The target is a YCII-related domain-containing protein from Sphingobium, possibly a single domain of it. The site is a mostly helical surface, and the binder is a 112-residue nanobody.

Target sequence: MGTFVFEALDRPGMEARRLQARDLHRAYIRNTPTGMRCVLGGPLRERADGPMHGTLLVFEADNADDVRTFMANDPYQLADLFEMVTVWEWSLGLGHIVVG

Starting nanobody, numbered sequentially rather than by an antibody scheme: EVQLVESGGGLVQAGGSLRLSCVASGITISGSLMAWYRQPPGNERDWVATIYKDKTNYADSVKGRFTVSRDNAKNTLYLQMNSLEPEDTATYYCWDVTRNIWGQGTLVTVSS

Modelled complex:
Amino acid sequence: MGTFVFEALDRPGMEARRLQARDLHRAYIRNTPTGMRCVLGGPLRERADGPMHGTLLVFEADNADDVRTFMANDPYQLADLFEMVTVWEWSLGLGHIVVG
Amino acid sequence: EVQLVESGGGLVQAGGSLRLSCVASGITISGSLMAWYRQPPGNERDWVATIYKDKTNYADSVKGRFTVSRDNAKNTLYLQMNSLEPEDTATYYCWDVTRNIWGQGTLVTVSS
């Protein structure tokens, strides 16, 4: 059991398509397999007032490959939004996750 | 020449059932993530259901009442809607999410 960051950056011009698929994506990541949970997530922007440009999600899971396998069928992935996808192992060093 | 065409909408009494169809032409939908959305009068378009291969997912508001399915031989997506309620009144759209192609919509009106 560990903590993993799913980081994805969109292809250019994908904000409208991302918004259209948002509910599908949100429903998908809330319905995880046993032993996996998405604990934190949201869109990435270059600027606070700019367009969405990617996705960052934090998972509790057994290993990074389980996250990669699960996210291969994420609606954003299947809609071909992403130019780059990376899964990182992560340790919380400062702060607290508030699940709300 | 690529299009999705919904049909099967109409007026139905609360508690009734309808089956919507979405027929694809110019593309084959078997490999796509397919979705149903609905737009209630005066509101935003809301997600209803998805199907990818043999896996389905549903919005909480329709789970247990609606079933999405696909007939690959007929290149057709279906939505079986049971136990309909007035709040299900909307224009229903199919969407090939993978190819980003929408249908024109079919109106469902549920009267009490």
């Amino acid at each position: 059991m560990g903590t993993f960051v799913f980081e994805a950056l969109d292809r250019p011009g994908m904000e409208a398509r991302r918004l259209q698929a948002r509910d599908l994506h949100r429903a998908y990541i809330r319905n995880t397999p046993t032993g996996m949970r998405c604990v934190l997530g949201g869109p990435l922007r270059e600027r606070a007032d700019g367009p969405m440009h990617g996705t960052l999600l934090v998972f509790e899971a057994d290993n990074a490959d389980d996250v990669r396998t699960f996210m291969a069928n994420d609606p954003y992935q299947l809609a071909d939004l992403f130019e780059m996808v990376t899964v990182w192992e992560w340790s919380l060093g400062l702060g607290h996750i508030v699940v709300g | 020449e690529v299009q999705l065409v919904e049909s099967g909408g109409g007026l139905v009494q609360a508690g009734g059932s309808l089956r919507l169809s979405c027929v694809a032409s110019g593309i084959t939908i078997s490999g796509s993530l397919m979705a149903w959305y609905r737009q209630p009068p005066g509101n935003e378009r809301d997600w209803v259901a998805t199907i990818y291969k043999d896996k389905t997912n549903y919005a909480d508001s329709v789970k247990g009442r609606f079933t999405v399915s696909r007939d690959n031989a007929k290149n057709t997506l279906y939505l079986q809607m049971n136990s309909l309620e007035p709040e299900d009144t909307a224009t229903y759209y199919c969407w090939d999410v993978t190819r980003n192609i929408w249908g024109q919509g079919t109106l469902v009106t549920v009267s009490s």

All structures and binding effects described here are computed, not measured. Initially, binder W47, T50 and Y37 meet target L24, with W47 also covering D23 and A27 and Y37 hydrogen-bonding to the Q20 backbone. Binder L33 lies against target P75 and L78, and Y52 against N73 and L78. In CDR3, W95 contacts target Q20 and A21, while V97 and N100 meet R17. Each variant is compared with the baseline, the best design up to that point.

W95F reduces predicted target engagement relative to the baseline. The CDR3 tryptophan rests on target Q20 and A21, whereas the phenylalanine variant cannot be placed reliably. The smaller ring may cover too little of this helix.

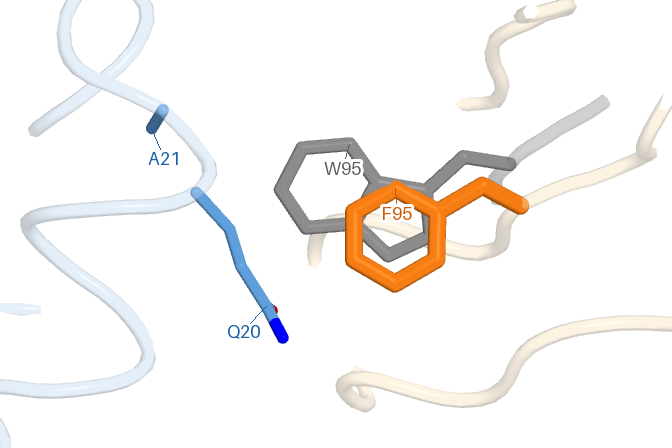
W95F beside target Q20 and A21, with the old side chain in gray, the new one in orange and target residues in blue. The close-ups each come from a single predicted structure, whose polar contacts are dashed; the discussion ignores those that don't recur across predictions.

For R99K/N100D, the prediction is better binding. Both mutations lie in CDR3, where position 99 has no persistent target contact as either residue. D100 keeps the asparagine's packing against target R17 and adds a salt bridge. Charge pairing is the likely explanation, although the mutations are not tested separately. Both enter the baseline.

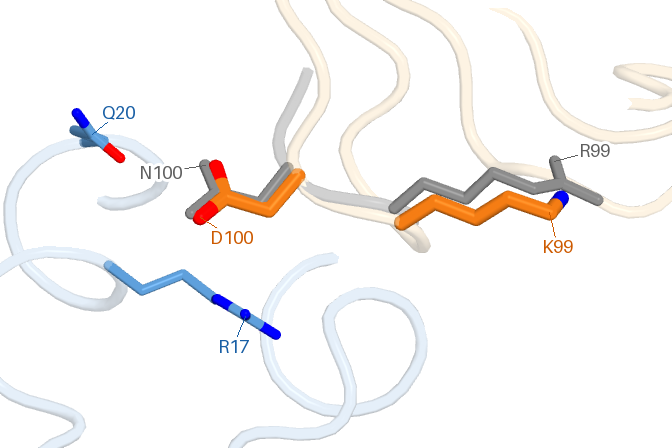
R99K/N100D with target R17 and Q20.

The L33I/Y52W change is predicted to hurt binding severely. L33 in CDR1 and Y52 in CDR2 both contact target L78, and the variant has no dependable pose. Branching near the backbone at 33 or a larger ring at 52 could disturb this shared patch.

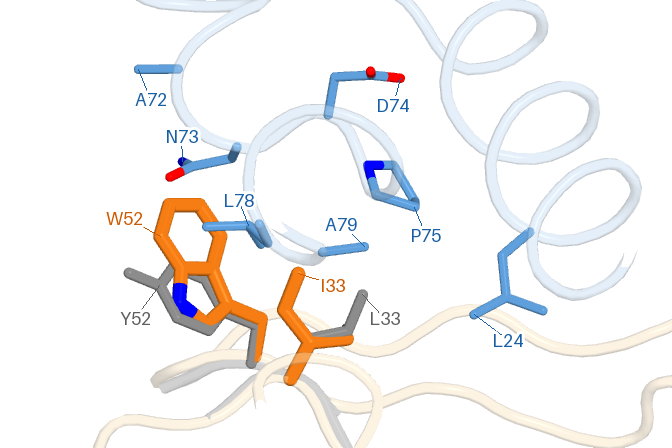
L33I/Y52W laid onto the earlier design's pose, near target L24, N73, P75 and L78.

The N57S/T98I variant looks like a much worse binder than the baseline in the model. N57 in CDR2 only grazes target A27, Y28 and N31, while T98 in CDR3 hydrogen-bonds to the L78 backbone. No reliable complex emerges. Isoleucine lacks a hydroxyl and serine has less reach than asparagine, so either mutation could contribute.

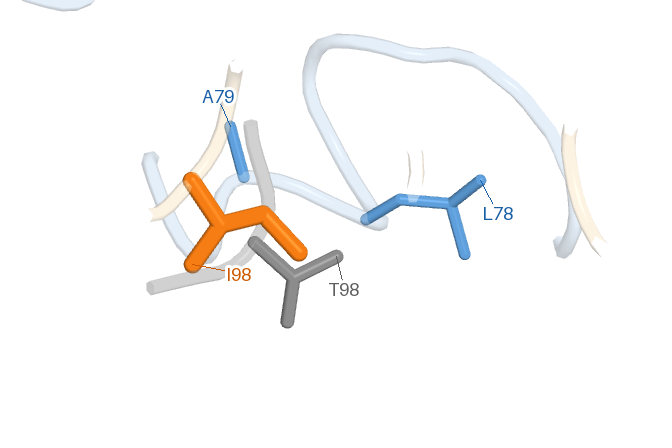
T98I near target L78 and A79.

The computed effect of T50A/T98Q on binding is favorable. In CDR2, A50 makes lighter contact with target L24 than threonine does, and binder A35 now packs against that leucine. Q98 trades the hydrogen bond to the target L78 backbone for packing on L78. A smaller residue at 50 may let L24 settle differently, but neither mutation can be credited alone. Both are carried forward.

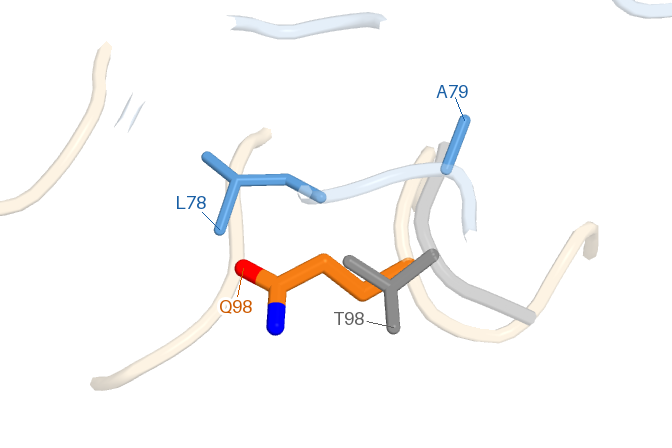
T98Q near target L78 and A79.

Against the target, N57Y makes for a better predicted binder. In the current baseline N57 hydrogen-bonds to the target A27 backbone, and tyrosine replaces this with packing on Y28. Binder L33 and A50 also close on target L24 as A35 loses it. A broad aromatic contact appears to be worth more here than the hydrogen bond, and Y57 is retained.

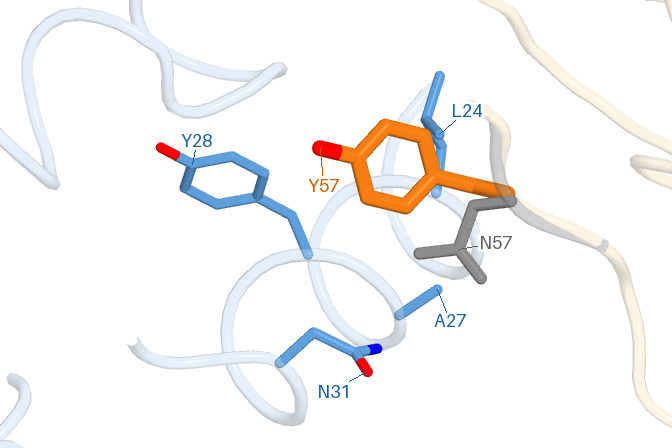
N57Y with target L24, A27, Y28 and N31.

With V97L/Q98N, modelled engagement falls below the baseline. V97 by now rests on target A79. Leucine also reaches P75 and L78 and forms a backbone hydrogen bond to R17, while the shorter N98 only brushes R17 and L78. Binder W95 gains target L24, but Y37 loses its packing on Q20 and A50 its packing on L24. The added contacts may come at the expense of the fit elsewhere.

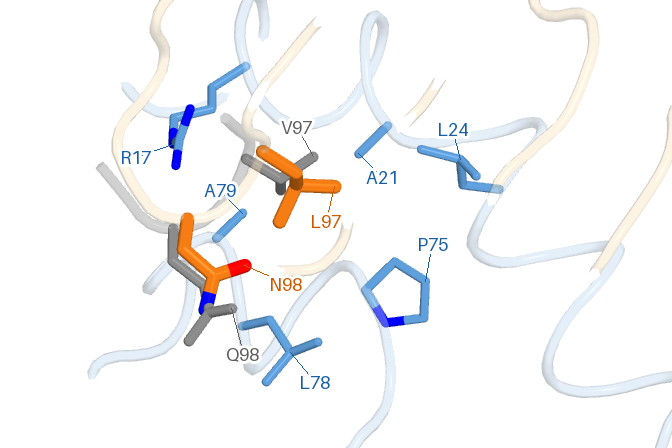
V97L/Q98N with target R17, P75, L78 and A79.

Y52Q likely leaves binding about unchanged, according to the model. Tyrosine packs against target N73 and L78, whereas glutamine only skims these and Y28, and binder Y57 picks up target N31. The ring at 52 therefore seems dispensable in this background. The baseline keeps Y52.

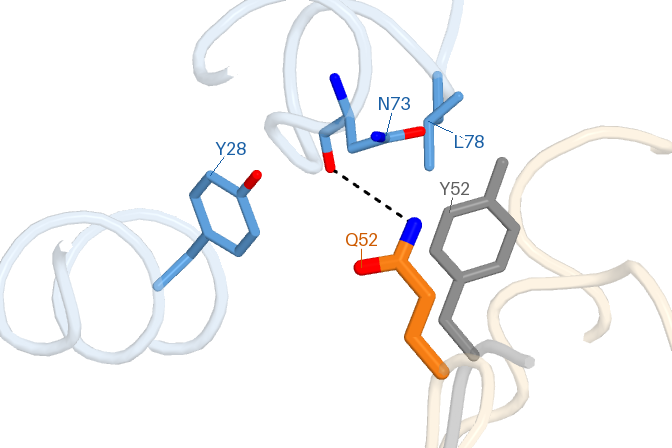
Y52Q with target Y28, N73 and L78.

The L33P change sharply weakens predicted binding. Leucine spans target L24, P75 and L78, but proline retains only L78. Its short ring probably cannot bridge this hydrophobic patch, and it may also constrain the CDR1 backbone.

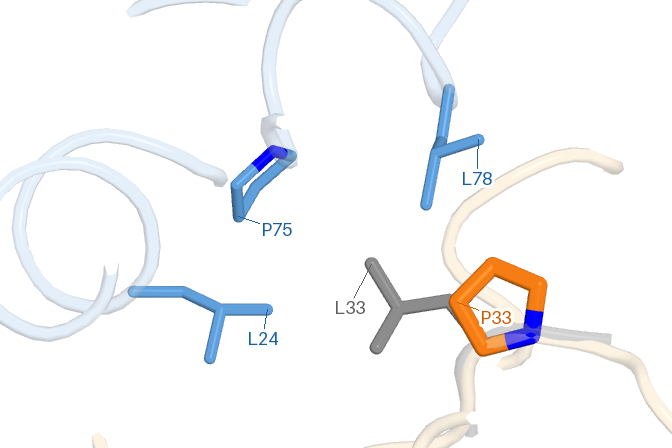
L33P with target L24, P75 and L78.

The V97W variant is modelled as a far worse binder than the baseline. Valine sits against target A79, and with tryptophan no credible pose is found. The indole is plausibly too large for the space between CDR3 and the target.

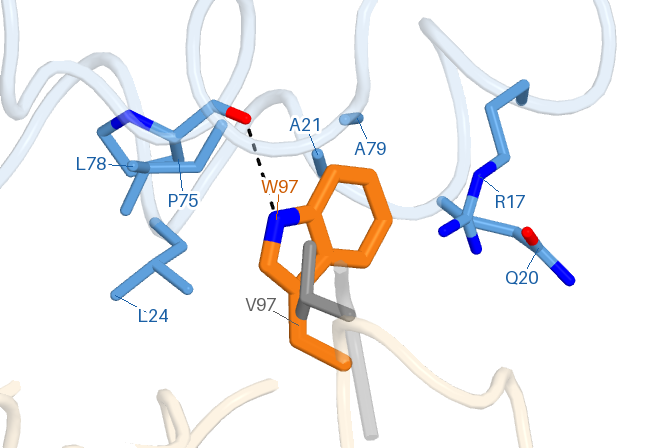
V97W among target R17, A21, L24, P75, L78 and A79.

The computed effect of K53H is essentially null. This CDR2 lysine makes only glancing contact with target N73, and histidine makes no consistent contact, as fits a peripheral position. K53 stays.

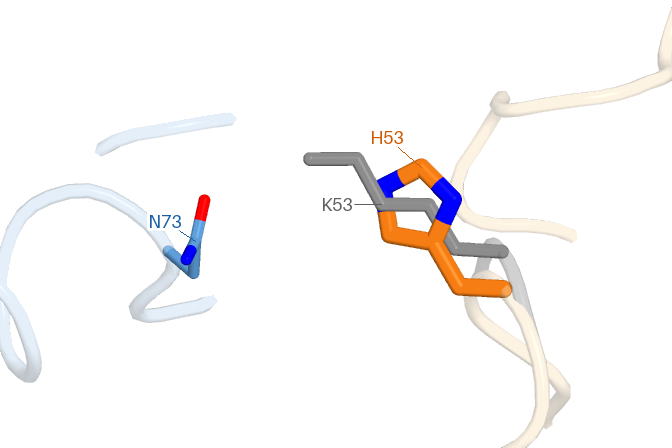
K53H near target N73.

A50G/V97M makes for a much worse predicted binder. Glycine gives up most of alanine's contact with target L24, which binder A35 and W95 now meet. Like L97, M97 extends beyond target A79 to P75 and L78 and forms a backbone hydrogen bond to R17, and binder Y37 again loses its packing on Q20. The recurrence suggests that a larger residue at 97 shifts the interface, though the missing methyl at 50 may also matter.

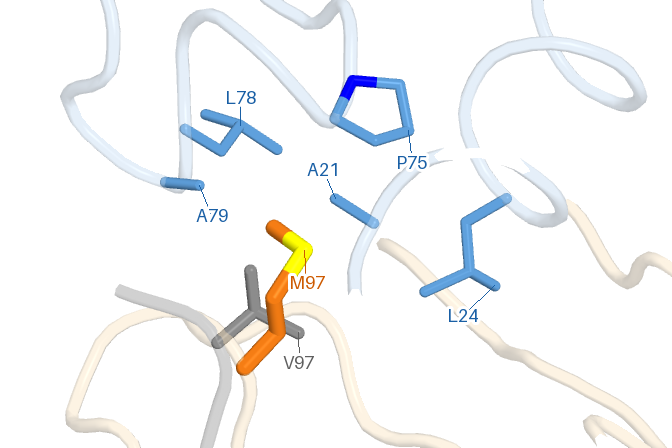
V97M with target A21, L24, P75, L78 and A79.

L33M improves predicted engagement relative to the baseline. Methionine contacts the same target residues as leucine, L24, P75 and L78, and binder V97 gains packing on L78. The contacts explain little of the gain, but a flexible, unbranched chain may fit this patch more closely. M33 joins the baseline.

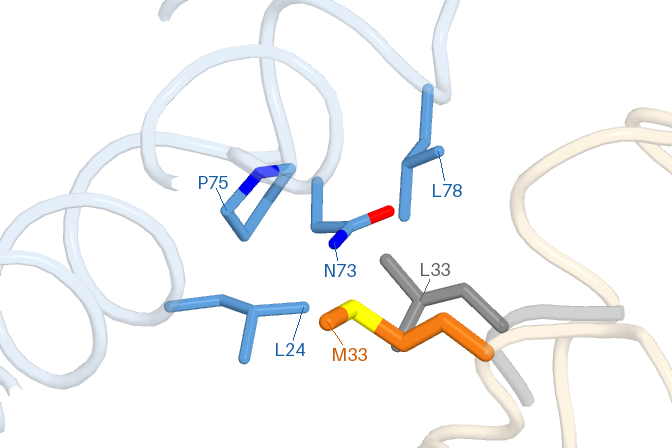
L33M with target L24, N73, P75 and L78.

For M33L/Y57F, the expectation is worse binding. L33 preserves methionine's partners, but binder V97 loses target L78. Y57 in this baseline covers target A27, Y28 and N31, while F57 keeps only Y28. Packing gained by binder W95 on A21 and D100 on R17 does not appear to compensate. Because M33L undoes a favorable mutation, the cost of removing the tyrosine hydroxyl remains uncertain.

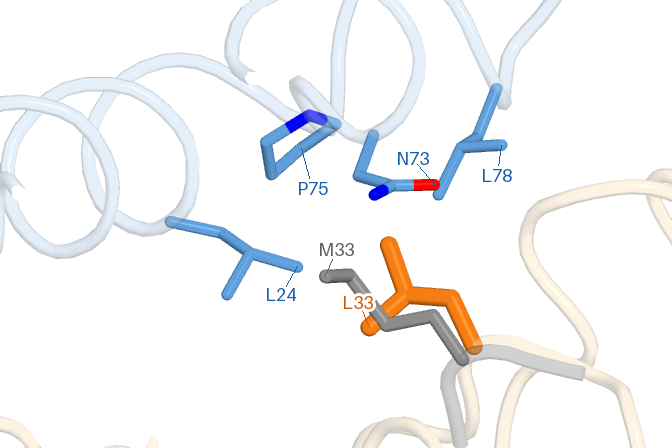
M33L with target L24, N73, P75 and L78.

The K53N/Y57S change is computed to hurt binding badly. It alters the marginal contact with target N73 and removes the ring lying across A27, Y28 and N31, leaving no trustworthy pose. Since position 53 tolerates histidine, Y57S is the likelier cause, though it is not isolated.

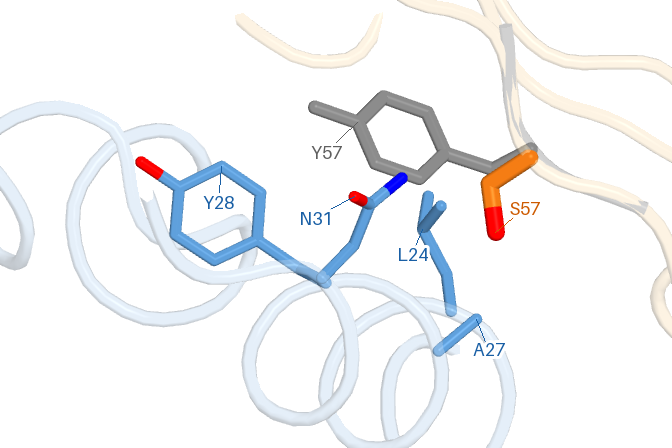
Y57S laid onto the earlier design's pose, near target L24, A27, Y28 and N31.

The T56D variant looks neither better nor worse than the baseline in the model. Neither residue at this CDR2 position holds a steady target contact, so the added charge has no evident partner. T56 stays.

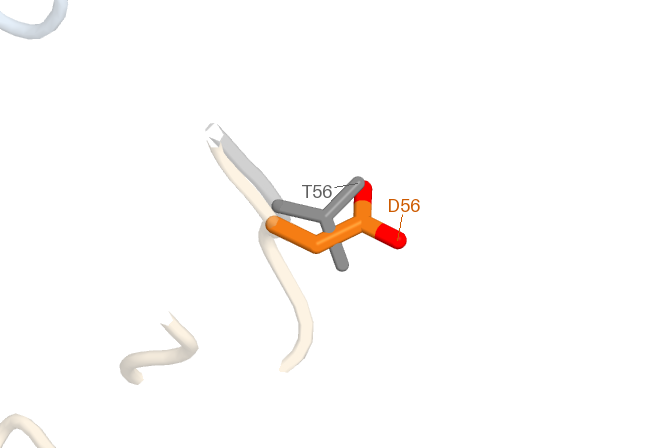
T56D, with no target residue close enough to be drawn.

The best design overall carries L33M/T50A/N57Y/T98Q/R99K/N100D. It is predicted to bind far better than the starting nanobody, and its interface is modelled with confidence.

Final sequence: EVQLVESGGGLVQAGGSLRLSCVASGITISGSMMAWYRQPPGNERDWVAAIYKDKTYYADSVKGRFTVSRDNAKNTLYLQMNSLEPEDTATYYCWDVQKDIWGQGTLVTVSS

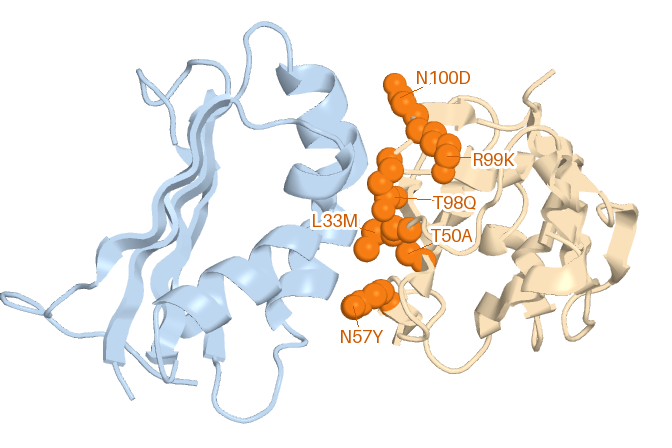
The final complex, with the target in pale blue, the binder in pale orange and side chains that differ from the start as orange spheres.

The predictions favor a binder that closely covers the target's hydrophobic L24, P75 and L78. Methionine at binder position 33 spans this patch, supported by a small alanine at 50 against L24, a compact valine at 97 against L78 and A79, and glutamine at 98 against L78. Around it, they favor tyrosine at 57 across target A27, Y28 and N31, tryptophan at 95 against Q20, and an acidic residue at 100 paired with R17. The preferences at 50, 98 and 100 rest on paired mutations. Framework Y37 and W102 contact target Q20, and W47 covers D23, L24 and A27, but none is varied. Y52 hydrogen-bonds to target N73 in the final model, yet glutamine is tolerated there in an earlier background, and positions 53 and 56 also show some latitude.

The predictions argue against proline at 33, a smaller ring at 95 and bulk at 97, where every larger residue tried belongs to a poorer variant. Serine at 57, glycine at 50 and L33I/Y52W also warrant caution, although each is seen only in double mutants.